Scientist: The target is a tail assembly chaperone from Lactobacillaceae.

Target sequence: MLKLDLRNKDGKVEHFQETFVPALKLIEGLKLTPENFPDLDESDWMEKNAEFMASCFEDKSVTKQRILDGVAAWDFNKVFNTFNQQLFGIDPKKVAASESAEKKH

Starting minibinder: MKIKLSKKVKKLIKFFQRKFPKEIEYILENAKNKEELIELFMEFSEDYPSKYGFALYQLLYFLQN

Co-folded model of the target and the binder:
Amino acid sequence: MLKLDLRNKDGKVEHFQETFVPALKLIEGLKLTPENFPDLDESDWMEKNAEFMASCFEDKSVTKQRILDGVAAWDFNKVFNTFNQQLFGIDPKKVAASESAEKKH
Amino acid sequence: MKIKLSKKVKKLIKFFQRKFPKEIEYILENAKNKEELIELFMEFSEDYPSKYGFALYQLLYFLQN
């Protein structure tokens, strides 16, 4: 499940979520590397990352520009990292639980 | 390192070592298990340029799975 909190023009935080993201989006995300896009600078990457995040939401009000306007500059990396953790299913706690079960067995 | 890593994960780590040698060295020296390795790479992702975001999560995806 994806969650995204965006400030609107009135300064209020709107909460968006997506309960179904096609596996195709995971494949697309795995291809977004500097090796595949060698000429992009950091600002280009911020825009590309925001565009990809927006593309994962069926809610059409979640757009690239909405994300770039609604996330504080100092929070953008954190928001993008949280998005990636959700999309890729990264959970170190689940890995720890699996390792503990194997050790006890 | 005692943690078993696939060829794909090792290749991705080498990519990041070339770009961030001190930071990756710290992670590899201090992670005691796969959970800590993932946690340290996640912390690393918070402080580095957006262009490496998906590449780092590609690494994390294959490290976890």

Colleague: Every structure and outcome here is a computed prediction, with no lab measurement behind it.

Scientist: The first design makes the binder replacements Ser45→Thr/Glu46→Asp/Lys51→Ala. Ser45 hydrogen-bonds to target Asn81, Glu46 grazes target Asn77 and Asn81, and Lys51 rests on target Pro34 and Trp45. I only have budget for better binding. Does this qualify?

Colleague: It doesn't; predicted binding goes down. Thr45 keeps only the backbone hydrogen bond, Asp46 just brushes Asn81, and Ala51 trades its old partners for target Glu42. Binder Lys34 and Glu35, on helix 3, also lose their packing on target Pro92, Val95 and Ala96. No single replacement can be blamed.

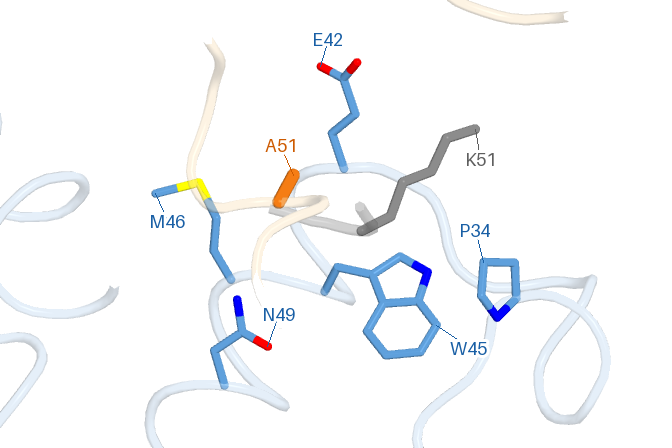
Lys51→Ala near target Pro34, Glu42 and Trp45, with the old side chain gray, the new one orange and target residues blue. In every panel, a dashed line is a polar contact in that particular model; some don't hold up in repeat predictions, and the text doesn't count them.

Scientist: Binder Gln58, on helix 4, lies against target Leu30. Would Gln58→Tyr lose grip?

Colleague: Yes, its predicted grip loosens sharply. Tyr58 has no reliable placement, so I can only suspect that the ring is too bulky here.

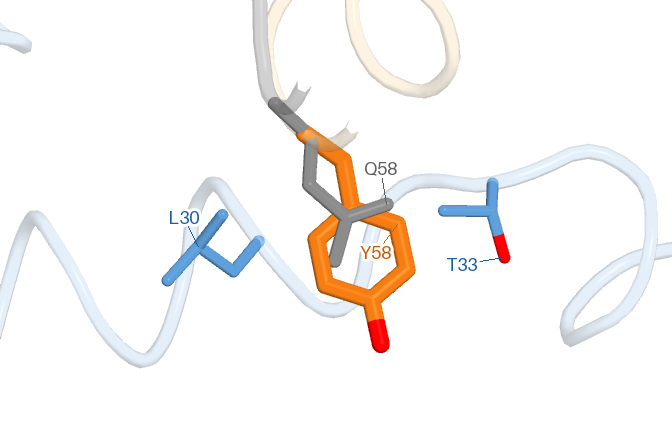
Gln58→Tyr beside target Leu30 and Thr33.

Scientist: Asn33, in a binder loop, skims target Glu99. What happens to affinity with Asn33→Gln?

Colleague: Predicted affinity falls. Glutamine only lengthens the side chain by a carbon, but its position is uncertain, and the contacts offer no explanation.

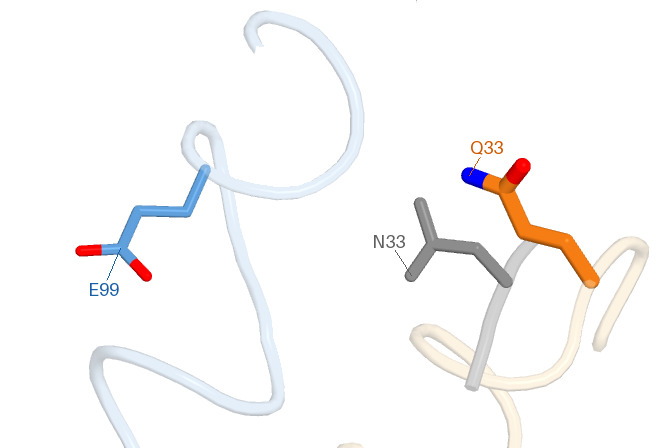
Asn33→Gln near target Glu99.

Scientist: Binder Ser50, on helix 4, hydrogen-bonds to target Glu42 and Asn49 and touches target Trp45 and Met46. Is Ser50→Glu worth the budget?

Colleague: It isn't; computed binding goes down. Glu50 reaches target Met46 and Phe76, but gives up the hydrogen bonds to Glu42 and puts a negative charge beside it. Repulsion is a likely cause. The Lys34 and Glu35 contacts on helix 3 vanish too.

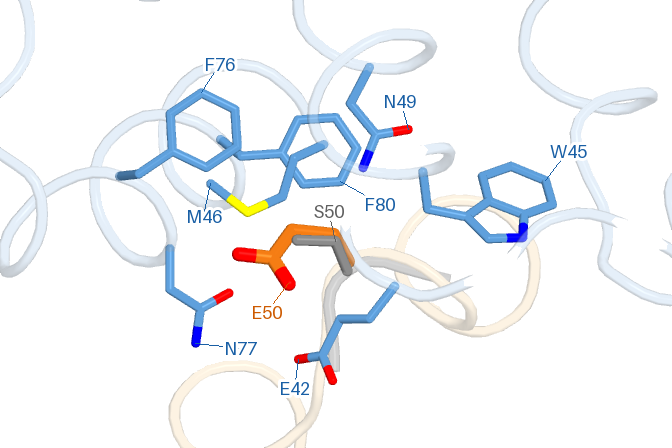
Ser50→Glu among target Glu42, Met46, Asn49 and Phe76.

Scientist: Binder Ala55, also on helix 4, only just reaches target Leu32, Thr33 and Pro34. Would Ala55→Val loosen the grip?

Colleague: No, the modelled grip tightens, and this design becomes the incumbent. Val55 sits against Thr33 and Pro34, probably filling space that alanine leaves open beside this target loop. The gain comes even though binder Ser45 loses a hydrogen bond and Ser50 some packing.

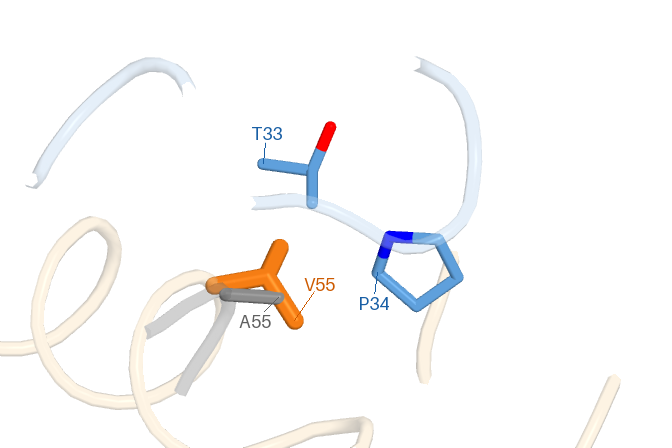
Ala55→Val beside target Thr33 and Pro34.

Scientist: Binder Lys10 and Lys11, on helix 1, have no lasting target contact, while Glu39, on helix 3, leans on target Pro92. How does affinity respond to Lys10→Glu/Lys11→Arg/Glu39→Lys?

Colleague: It is predicted to fall. None of the new residues keeps steady contact with the target, and Lys34 and Glu35 lose their packing again. Helix 3 may be seated less well, but this design can't separate the replacements.

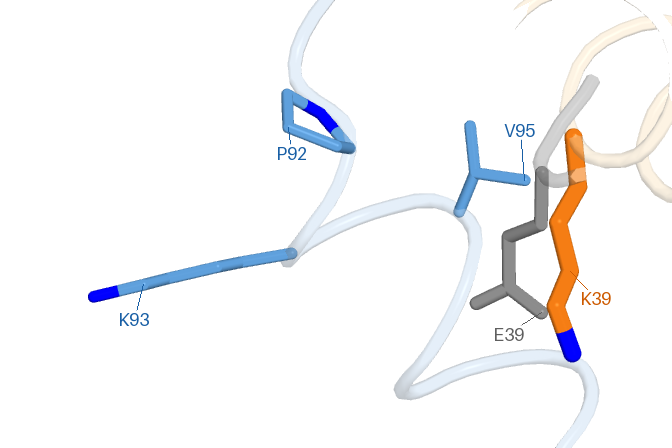
Glu39→Lys near target Pro92, Lys93 and Val95.

Scientist: Binder Met42, on helix 3, nestles against target Gln85 and Pro92. Does Met42→Phe qualify as an improvement?

Colleague: It doesn't; predicted binding drops steeply. Phe42 can't be placed with confidence. Perhaps a flexible methionine adapts to this surface in a way a rigid ring cannot.

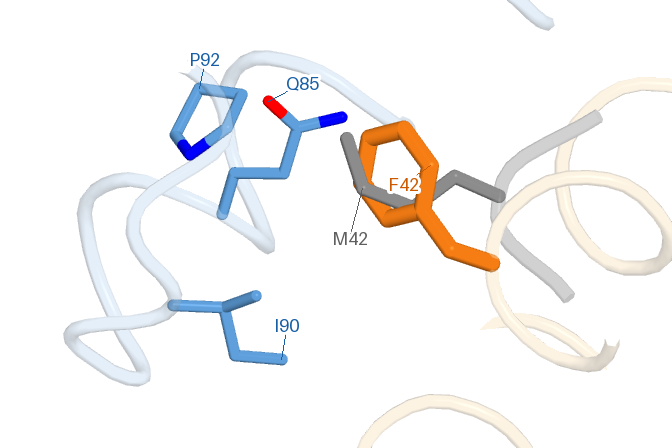
Met42→Phe near target Gln85, Ile90 and Pro92.

Scientist: Take Glu39→Lys alone, at the binder position resting on target Pro92. Would that lose grip?

Colleague: Yes, the grip is expected to loosen. Lys39 forms a salt bridge with target Glu99, but it leaves Pro92, and Lys34 and Glu35 lose their usual packing. An attractive charge pair apparently doesn't repay that loss.

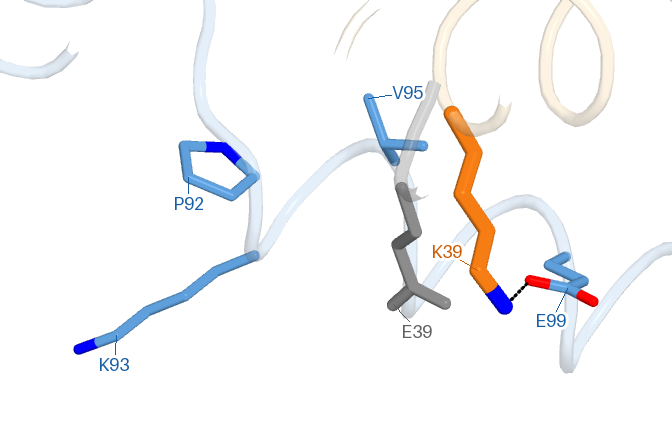
Glu39→Lys near target Pro92, Val95 and Glu99.

Scientist: And Lys11→Arg alone, where the binder's lysine has no steady partner on the target? What happens to affinity?

Colleague: Predicted affinity holds about steady, so the incumbent stays. Arg11 keeps the positive charge and finds no lasting partner either, which probably explains why little changes.

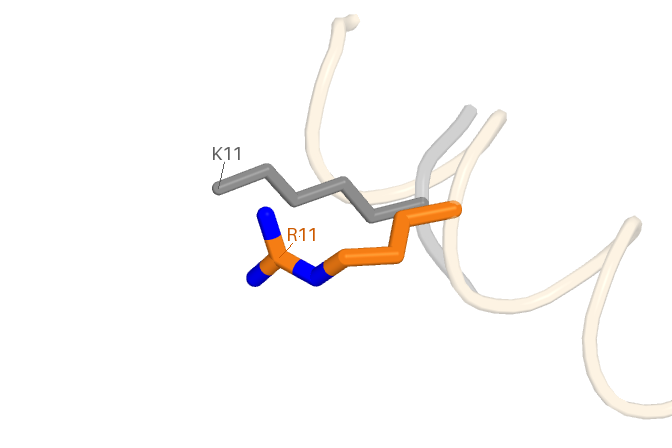
Lys11→Arg, with no target residue close enough to draw.

Scientist: Consider Met42→Phe/Glu46→Gln/Ser50→Val in the binder. Met42 touches target Gln85 and Pro92, Glu46 grazes target Asn81, and Ser50 hydrogen-bonds to target Glu42 and Asn49 while touching Phe80. Does this earn its budget?

Colleague: It doesn't; computed binding goes far down. Phe42 adds contact with target Ile90 and Val95, Gln46 remains marginal, and Val50 meets target Asn49, Phe76, Asn77 and Phe80. Yet Lys34 and Glu35 come away. Phe42 is the main suspect, given its large loss alone, and the other replacements can't be judged from this.

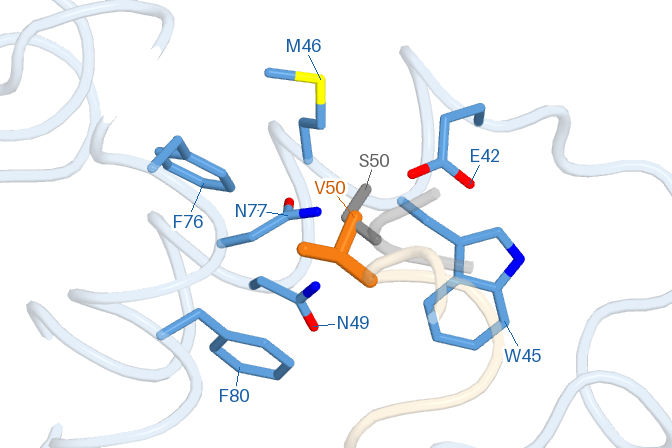
Ser50→Val among target Glu42, Asn49, Phe76, Asn77 and Phe80.

Scientist: Binder Phe54, on helix 4, is surrounded by target Gly29, Leu32, Asn49, Phe52, Phe80, Asn84 and Phe88. Would Phe54→Met lose grip?

Colleague: No, the predicted grip stays about the same, and the incumbent keeps Phe54. Met54 retains all those partners except Asn49. This pocket seems to need hydrophobic bulk more than a ring as such.

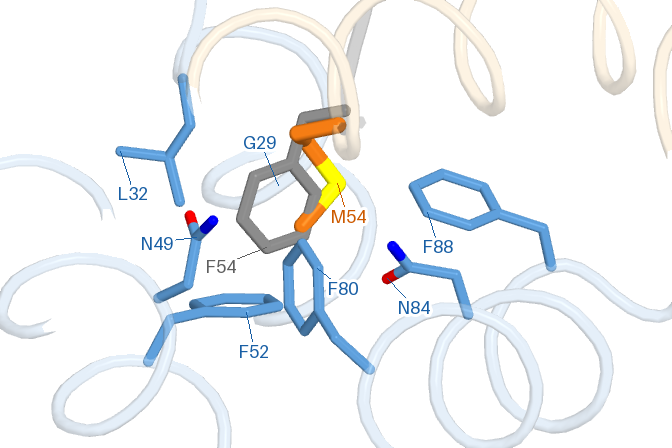
Phe54→Met among target Leu32, Phe52, Phe80 and Phe88.

Scientist: Tyr48, in the binder loop before helix 4, brushes target Asn77. What does Tyr48→Ile do to affinity?

Colleague: Predicted affinity rises, making this the incumbent, with Val55 carried along. Ile48 only brushes Asn77 too, so contacts don't explain the gain. An effect on the loop's shape is possible, but that is a guess.

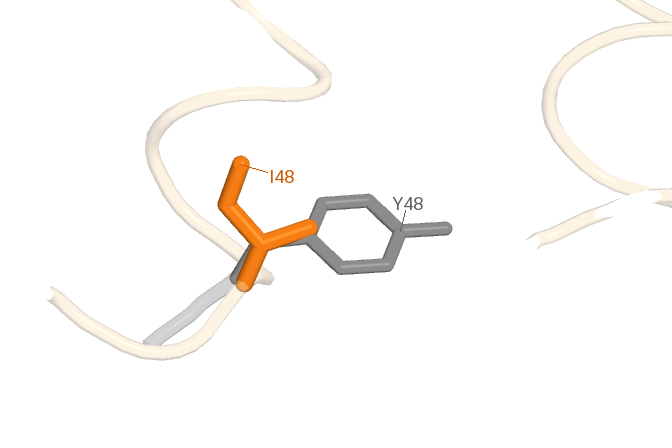
Tyr48→Ile, with no target residue close enough to draw.

Scientist: Binder Leu60, on helix 4, presses against target Ile90. Would Leu60→Val make the cut?

Colleague: It wouldn't; modelled binding goes down a long way. Val60 still touches Ile90, but Lys34 and Glu35 lose their packing. Valine is shorter and less comfortable in a helix, so it may support this end of the interface poorly.

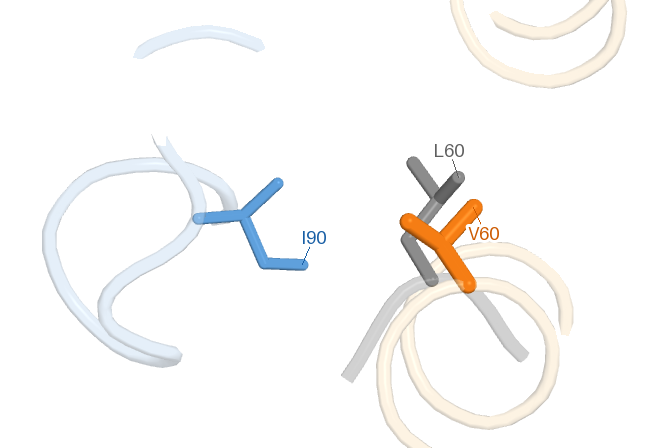
Leu60→Val beside target Ile90.

Scientist: In this incumbent, binder Glu39 still rests on target Pro92. Would Glu39→Lys lose grip here?

Colleague: Yes, the predicted grip loosens again. Lys39 merely grazes target Val95, with no salt bridge, and the same Lys34 and Glu35 contacts disappear. With or without a charge partner, lysine seems to unsettle helix 3.

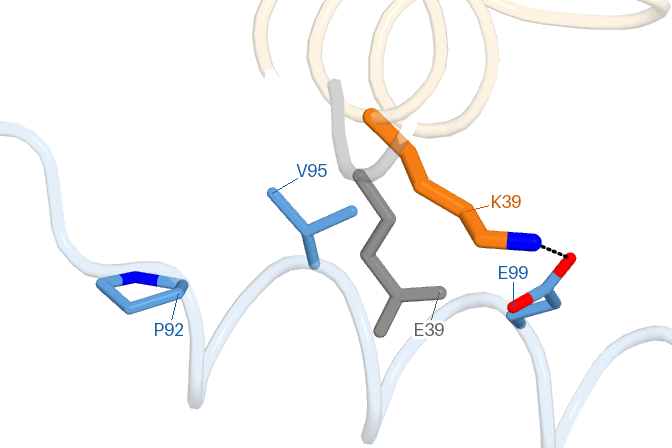
Glu39→Lys near target Pro92, Val95 and Glu99.

Scientist: Binder Gln64, at the end of helix 4, hydrogen-bonds to the backbone of target Gly89 and Asp91 and lies against Ile90 and Val95. What happens to affinity with Gln64→Glu?

Colleague: Computed affinity falls sharply. Glu64 loses the hydrogen bonds and hardly reaches Gly89 and Ile90, while Lys34 and Glu35 lose their hold as well. Glutamine's amide can donate hydrogen bonds to backbone carbonyls and a carboxylate cannot, which is the likely reason. The negative charge may also sit badly near Asp91.

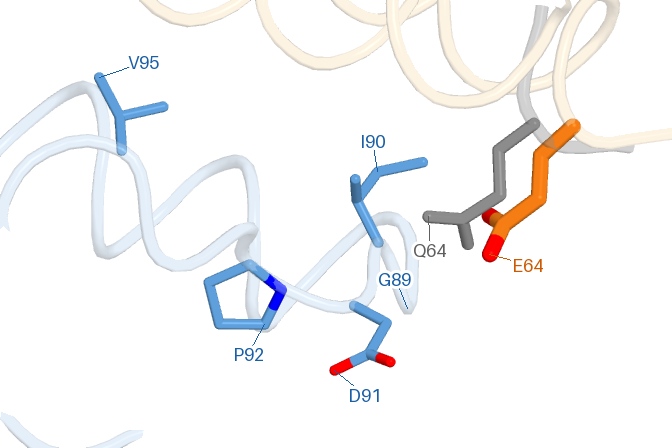
Gln64→Glu near target Gly89, Ile90, Asp91 and Val95.

Scientist: Binder Gln58 now hydrogen-bonds to the backbone of target Leu30 as well as lying against it. Does Gln58→Ile qualify for the budget?

Colleague: It doesn't; predicted binding is roughly flat, so the incumbent stands. Ile58 gives up the hydrogen bond but stays against Leu30. Hydrophobic contact may compensate, without the bulk of tyrosine.

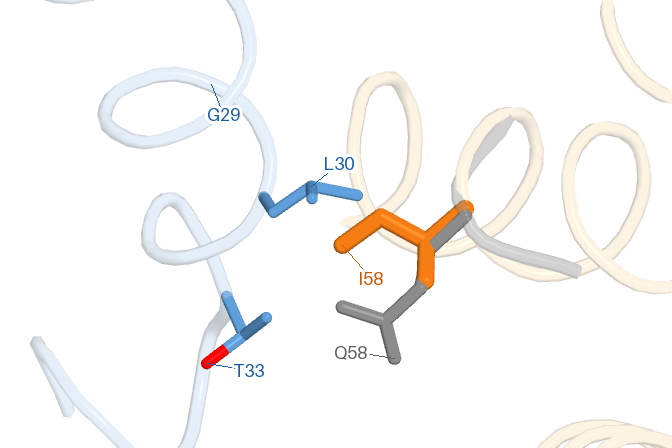
Gln58→Ile beside target Gly29, Leu30 and Thr33.

Scientist: Consider Lys11→Arg/Ser50→Val/Gln58→Ile in the binder. Lys11 has no steady contact, Ser50 hydrogen-bonds to target Glu42 and Asn49, and Gln58 holds target Leu30. Would this lose grip?

Colleague: No, its predicted grip tightens, and it becomes the incumbent. Val50 keeps a backbone hydrogen bond to Glu42 and settles against target Trp45, Met46, Phe76 and Phe80. Ile58 touches target Leu30 and Phe88, binder Phe62 joins in at Leu30, and Arg11 still has no steady partner. Arg11 and Ile58 each change little alone, which points toward Val50 and its hydrophobic surroundings. But Val50 never appears alone, so the gain belongs to the combination.

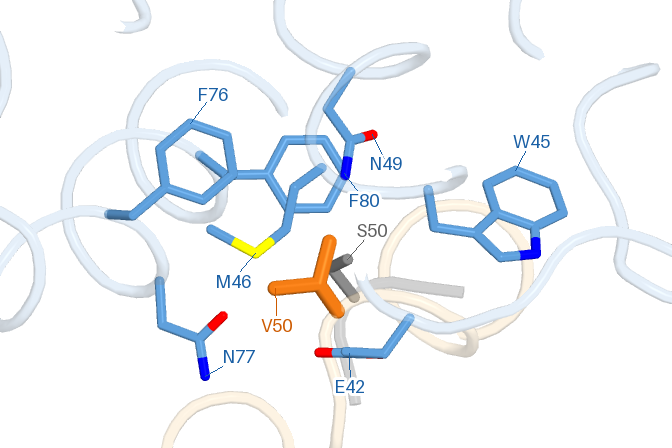
Ser50→Val among target Glu42, Trp45, Met46, Phe76 and Phe80.

Scientist: Which design is best overall?

Colleague: That one, carrying Lys11→Arg/Tyr48→Ile/Ser50→Val/Ala55→Val/Gln58→Ile. It is predicted to bind far better than the starting design, and its interface is modelled with confidence.

Final sequence: MKIKLSKKVKRLIKFFQRKFPKEIEYILENAKNKEELIELFMEFSEDIPVKYGFVLYILLYFLQN

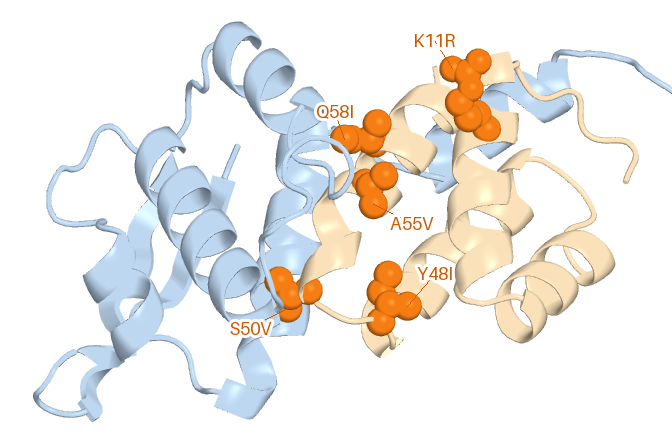
The final complex, with the target pale blue, the binder pale orange and side chains that differ from the start as orange spheres.

Scientist: So what does this target want from a binder?

Colleague: The predictions favor a largely hydrophobic face on binder helix 4. Position 54 takes a large nonpolar side chain, phenylalanine or methionine, in the pocket lined by target Phe52, Phe80 and Phe88. Valine at 55 suits target Thr33 and Pro34, and valine at 50 with isoleucine at 58 works in combination. Binder Tyr57 and Tyr61 also lie against target Phe88, though no replacement tests them. Isoleucine is favored at loop position 48, for reasons that remain unclear.

Around target Gly89 to Ala96, the predictions favor keeping binder Leu60, the hydrogen-bonding amide of Gln64, and Met42 and Glu39 on helix 3. Many weaker designs lose the packing of binder Lys34 and Glu35 there, so it is a useful warning sign, though not a proven cause.

They disfavor aromatic rings at binder positions 42 and 58, glutamate at 50 or 64, lysine at 39, valine at 60 and glutamine at 33. A new salt bridge or extra local contact is not expected to help if the binder loses its hold elsewhere.